# Side-chain edits in a nanobody against Calothrix FtsH

The target is a segment of the ATP-dependent metalloprotease FtsH from Calothrix sp. PCC 6303, and the starting design is a 114-residue nanobody. All complexes are modeled, and all binding outcomes are predicted from them rather than measured. Numbering is sequential along each chain, not by an antibody scheme.

Target: MQRLLTIIILLTLSGCIQKPVMPRETWEYGRFVQEVKNGKVEKVSLTSDRTTAIVKVKQDPDLKEVSLIQDPNLINILSQNEVDLSILPPSDR

Starting design: QVQLVESGGGLVQVGGSLRLSCVVSGSTFDGAIVGWYRQAPGKRREMVADIFGDGDTNYAGSVKGRFTISRDNAKKTSYLQMNNVKPEDTGVYYCRLIGYSSYWGQGTQVTVSS

The binder's CDR1 and CDR3 lie along target residues L88 to D92, with binder I33 and I98 also touching target I54. In CDR2, F52 rests on target K43, K56 and L63, D54 and D56 form salt bridges with K43, and N58 meets P61. Framework residues cover target M22. This design is the first lead, and each candidate is made from and compared with the current lead.

## N to Q at position 58, Y to G at position 100

Introducing this pair is predicted to lower binding. Q58 in CDR2 keeps the contacts with target K56 and P61. G100 in CDR3 hydrogen-bonds to P89 and S91 through its backbone but loses the packing on P90 and S91, a possible cause.

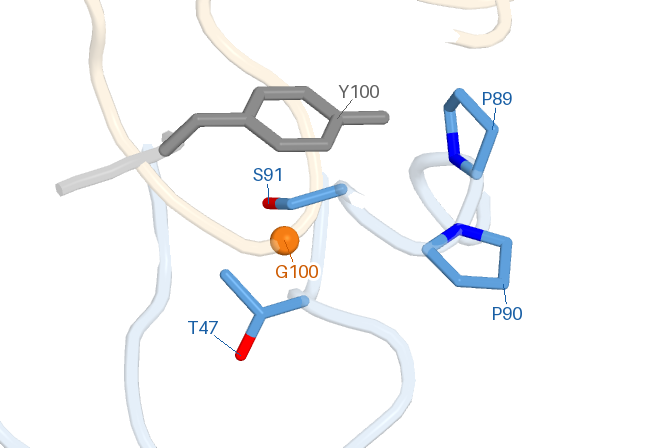
Y to G at position 100 near target T47, P89, P90 and S91, with the old binder overlaid on the new pose (old side chain gray, new orange, target blue). Each close-up shows one of several predicted models, with close polar atoms joined by dashes; the text follows the consensus of the predictions, so the two can differ.

## S to H at position 27, S to Y at position 102

This substitution set is predicted to outperform the current lead and is carried forward. H27 in CDR1 brushes target P90, S91 and D92, where serine only grazed D92. Y102 in CDR3 finds no steady partner, so the contacts explain little of the gain.

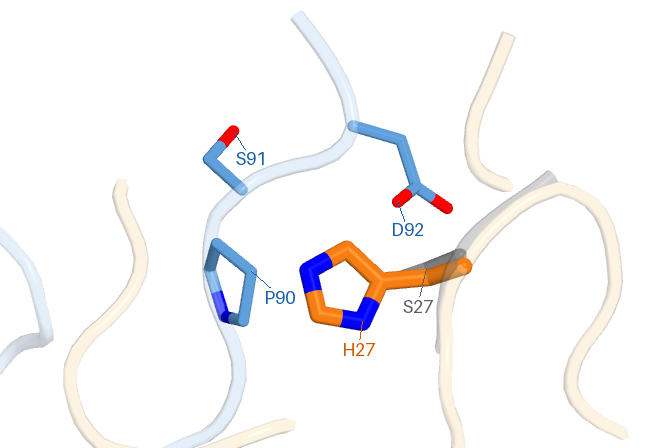
S to H at position 27 near target P90, S91 and D92.

## F to D at position 52, Y to F at position 100

The predicted outcome is a greatly destabilized complex. D52 trades packing on target K43, K56 and L63 for a salt bridge with K43, and F100 lacks the tyrosine's hydrogen bond to the P89 backbone. The pose shifts, and either edit could be responsible.

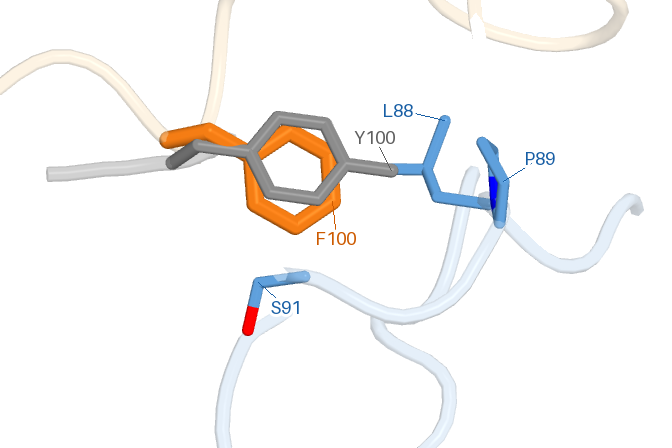
Y to F at position 100 near target L88, P89 and S91.

## G to L at position 31

Introducing leucine here is predicted to weaken binding. L31 in CDR1 packs on target P89, which glycine only skimmed, while binder N58 switches its hydrogen bond from the P61 backbone to K56. The loop may need glycine's flexibility more than extra packing.

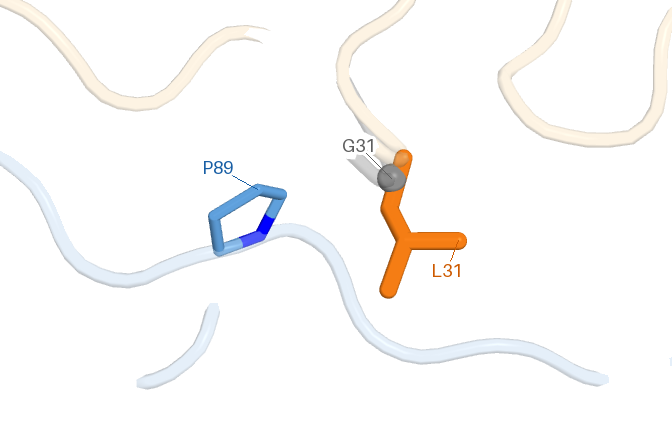
G to L at position 31 near target P89.

## D to E at position 30, F to Y at position 52

This set is predicted to underperform the current lead. E30 in CDR1 grazes target P89, as aspartate did. Y52 keeps K43 and L63 but loses K56, and binder N58 leaves P61. The added hydroxyl may fit poorly, though it is not tested alone.

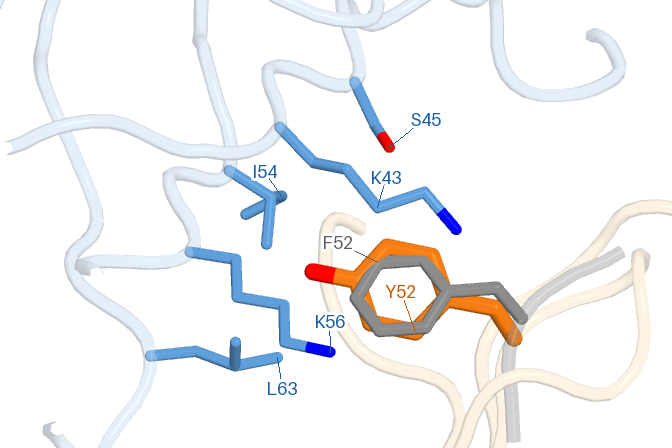
F to Y at position 52 near target K43, S45, I54, K56 and L63.

## F to L at position 52

The modeled outcome is a less stable complex. L52 only skims target K43 and K56 and loses L63. Hydrophobicity alone seems insufficient: a flat ring probably covers the lysines' aliphatic stems and the neighboring leucine better.

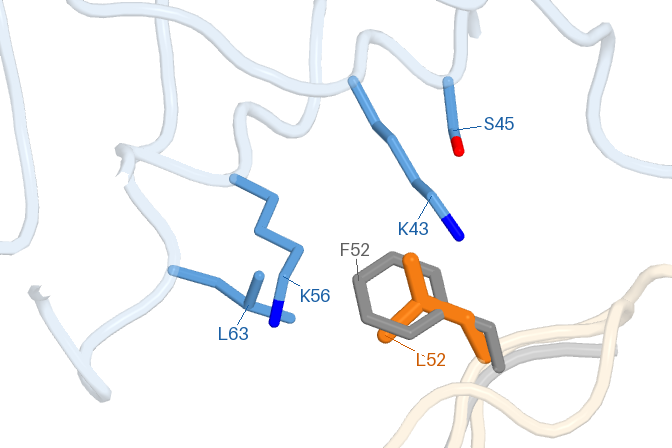
F to L at position 52 near target K43, S45, K56 and L63.

## F to R at position 52, R to F at position 96

Introducing these edits is predicted to lower binding sharply. They remove the F52 ring and the packing of CDR3 residue R96 on target M22. No reliable pose emerges, so repulsion between R52 and the target lysines remains conjecture.

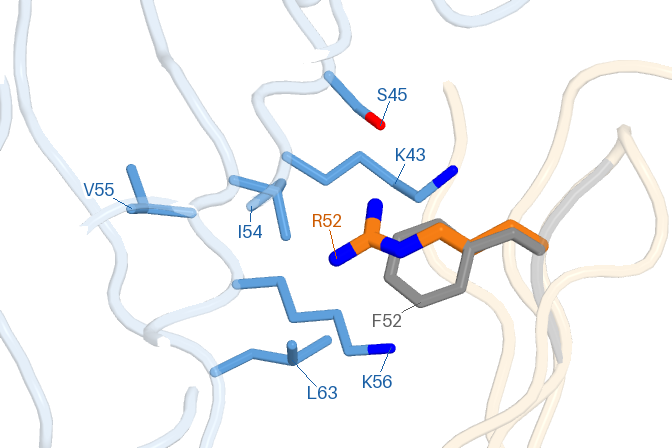
F to R at position 52, overlaid on the earlier pose, near target K43, S45, I54, V55, K56 and L63.

## G to H at position 26, F to E at position 52

This set is predicted to fall far below the current lead, and its placement is uncertain. G26 in CDR1 has no steady contact to lose, so suspicion falls on position 52, where a charge complementary to the target lysines may not replace packing.

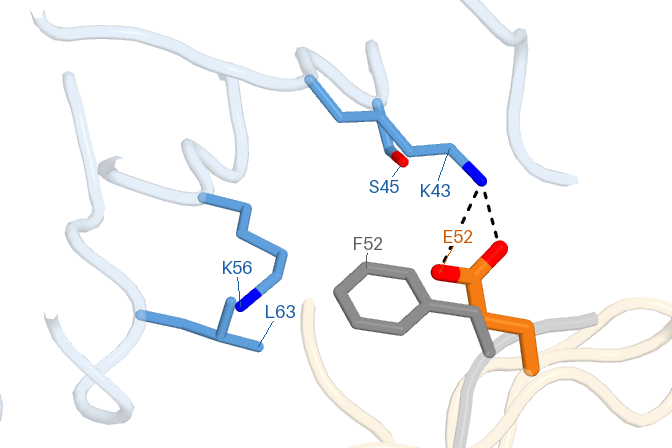
F to E at position 52 near target K43, S45, K56 and L63.

## D to H at position 54

The computed outcome is strong destabilization. H54 in CDR2 makes a hydrogen bond to target K43 in place of the salt bridge, the pose shifts, and binder F52 loses K56. The acid appears to anchor this loop despite the like charge of target D84 nearby.

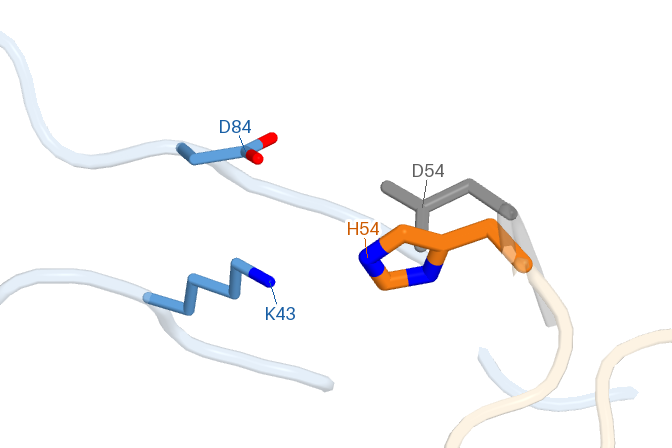
D to H at position 54 near target K43 and D84.

## F to V at position 52, R to H at position 96, Y to F at position 102

Introducing all three is predicted to reduce binding greatly, and the pose is unresolved. Valine is probably too short to span target K43, K56 and L63, but R96, which touched M22, is also replaced. Y102 had no steady contact.

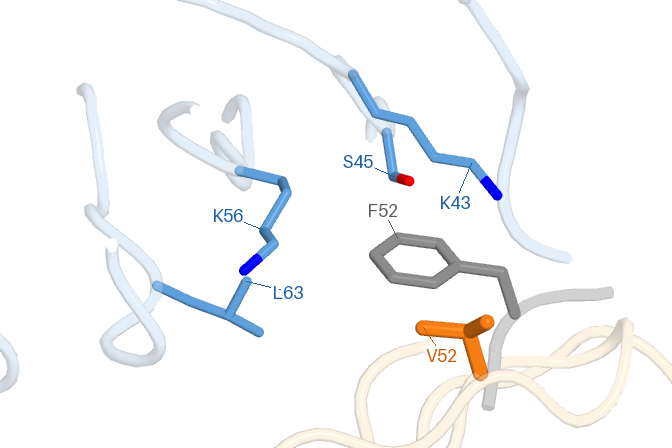
F to V at position 52 near target K43, S45, K56 and L63.

## T to S at position 28, Y to F at position 103

This set is predicted to roughly match the current lead and is not kept. S28 in CDR1 preserves packing on target P89 and adds a backbone hydrogen bond to D92. Position 103 in CDR3 has no steady contact with either ring.

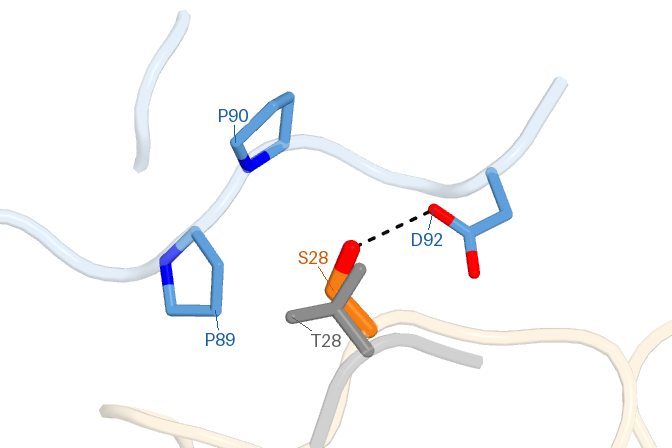
T to S at position 28 near target P89, P90 and D92.

## G to H at position 26

The predicted outcome is a more stable complex, and this candidate becomes the current lead. H26 only grazes target D92, but binder H27 now packs on it, suggesting an indirect benefit. This also points to E52 as the cause of the earlier paired loss.

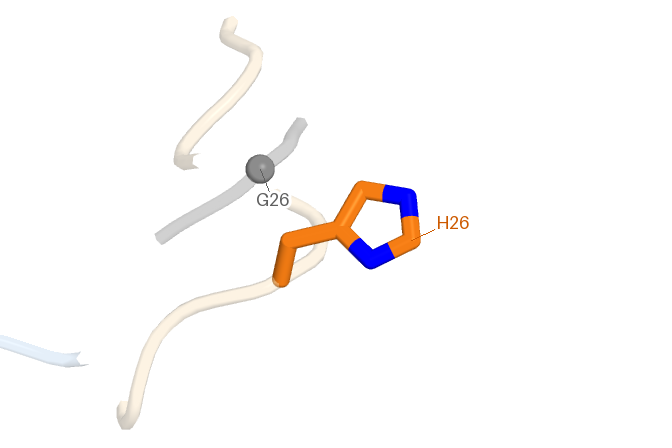
G to H at position 26, with no target residue close enough to draw.

## H to N at position 26, H to L at position 27, N to M at position 58

Introducing this trio is predicted to lower binding steeply. N26 still grazes target D92, while L27 packs on S91 instead of D92. M58 adds packing on K56 and L63 but cannot hydrogen-bond to the P61 backbone, and binder D50 loses L63. No single cause is isolated.

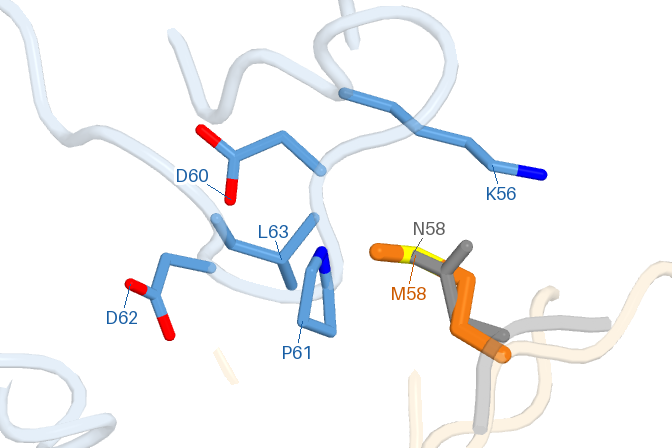
N to M at position 58 near target K56, D60, P61, D62 and L63.

## T to Y at position 28, N to I at position 58

This set is predicted to underperform the current lead. Y28 extends its packing from target P89 to P90. I58 gives up the hydrogen bond to P61 and packs on K56, P61 and L63. Broader contact does not account for the loss.

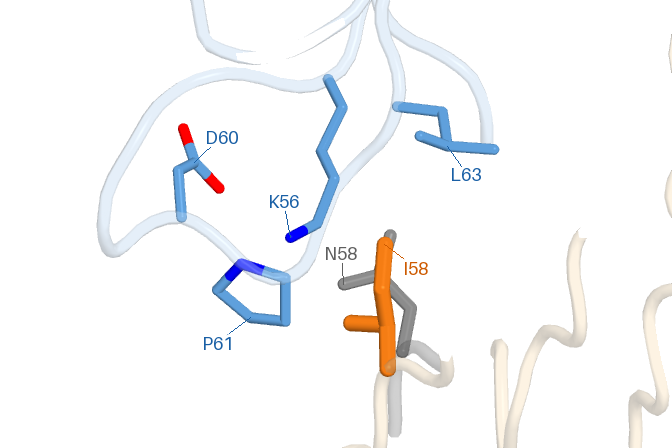
N to I at position 58 near target K56, D60, P61 and L63.

## F to A at position 52

The modeled outcome is severe destabilization, with no dependable pose. A methyl group cannot cover target K43, K56 and L63, and this single edit is the clearest evidence that the ring supports the interface.

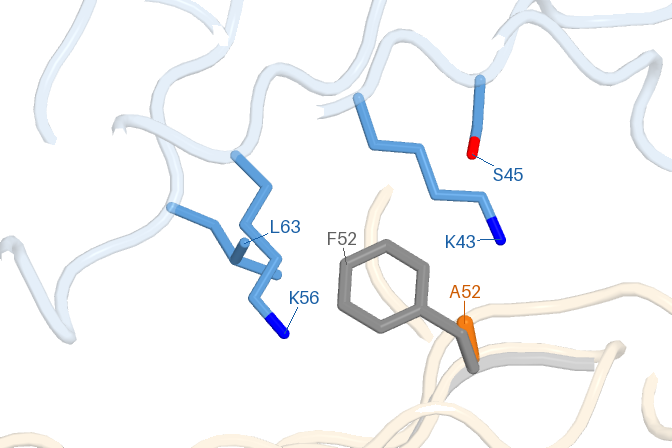
F to A at position 52 near target K43, S45, K56 and L63.

## T to Y at position 28, S to H at position 101

Introducing this pair is predicted to weaken binding greatly. Y28 again covers target P89 and P90, while position 101 in CDR3 has no steady contact before or after. The contacts leave the drop unexplained, although Y28 recurs.

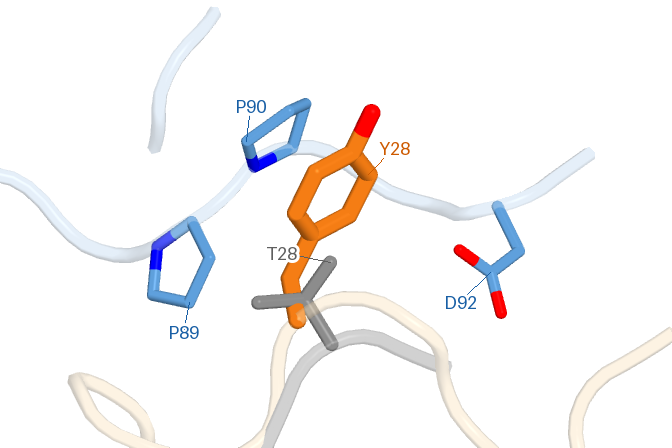
T to Y at position 28 near target P89, P90 and D92.

## T to Y at position 28, Y to Q at position 100

This set is predicted to trail the current lead by a wide margin. Q100 keeps a hydrogen bond to the target P89 backbone and packs on P89 instead of S91. Y28 covers both prolines once more, and its bulk may suit this stretch poorly.

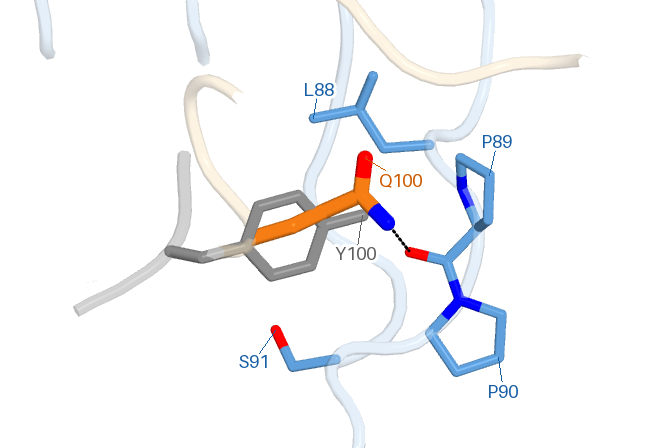
Y to Q at position 100 near target L88, P89, P90 and S91.

## N to I at position 58, Y to Q at position 100, S to H at position 101

The predicted outcome is a stabilized complex, and all three edits are carried forward. I58 packs on target K56 and P61. Q100 pairs backbone to backbone with P89, packs on P90 and hydrogen-bonds to the S91 backbone, while H101 has no steady partner. Target D92 gains a hydrogen bond from binder T28 and a salt bridge from framework K76.

Credit cannot be divided among the three. Each fared poorly alongside Y28, which suggests that the tyrosine was the liability.

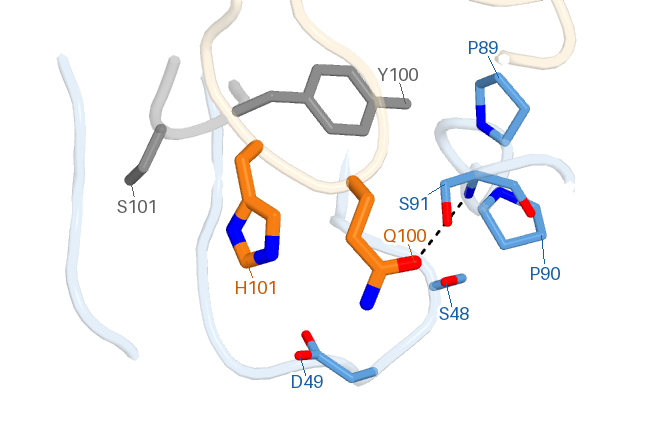
Y to Q at position 100 and S to H at position 101 near target S48, D49, P89, P90 and S91, with the old binder overlaid on the new pose.

## Y to L at position 59

Introducing leucine here is predicted to leave binding about the same, and it is not kept. Either side chain at this CDR2 position only brushes target P61. The salt bridge from binder K76 to target D92 disappears without evident cost.

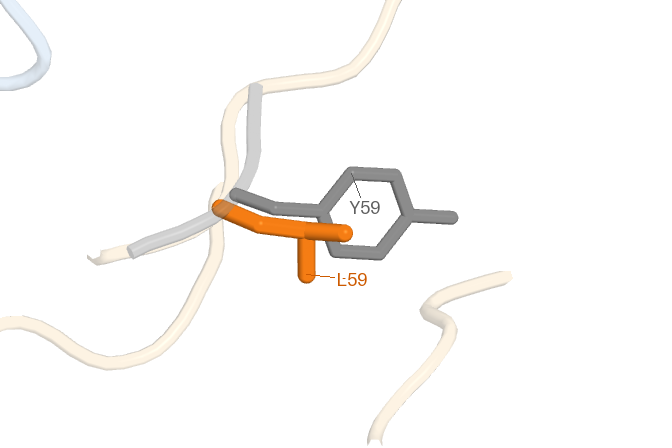
Y to L at position 59, with no target residue close enough to draw.

## The final design and what the target favors

The best design carries H26, H27, I58, Q100, H101 and Y102. It is predicted to bind far better than the start, with a confidently modeled interface in which Y102 now packs on target R24, I54 and E65.

Final design: QVQLVESGGGLVQVGGSLRLSCVVSHHTFDGAIVGWYRQAPGKRREMVADIFGDGDTIYAGSVKGRFTISRDNAKKTSYLQMNNVKPEDTGVYYCRLIGQHYYWGQGTQVTVSS

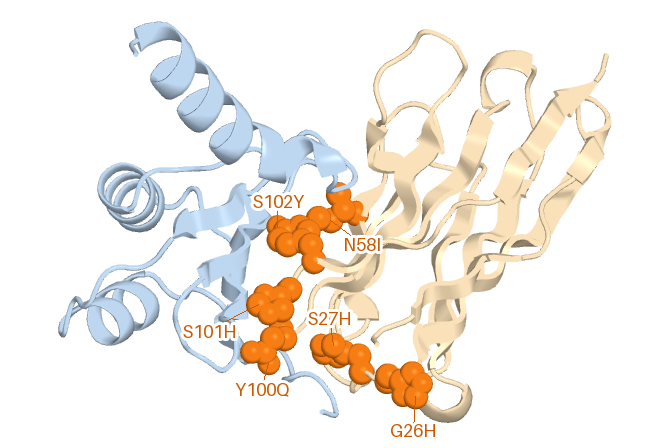
The final complex, with the target pale blue, the binder pale orange and the side chains that differ from the start as orange spheres.

The predictions favor phenylalanine at binder position 52, across target K43, K56 and L63, with aspartate at 54 pairing with K43. Every candidate replacing either fares worse. Isoleucine at 58 fits against target K56 and P61, at least alongside Q100 and H101.

Along target P89 to D92, the models favor histidines at binder positions 26 and 27, a small threonine or serine at 28, and glutamine at 100 bonding to the target backbone, though several of these are supported only in combination. They disfavor leucine at 31 and, probably, tyrosine at 28, even though both add packing on the target's prolines.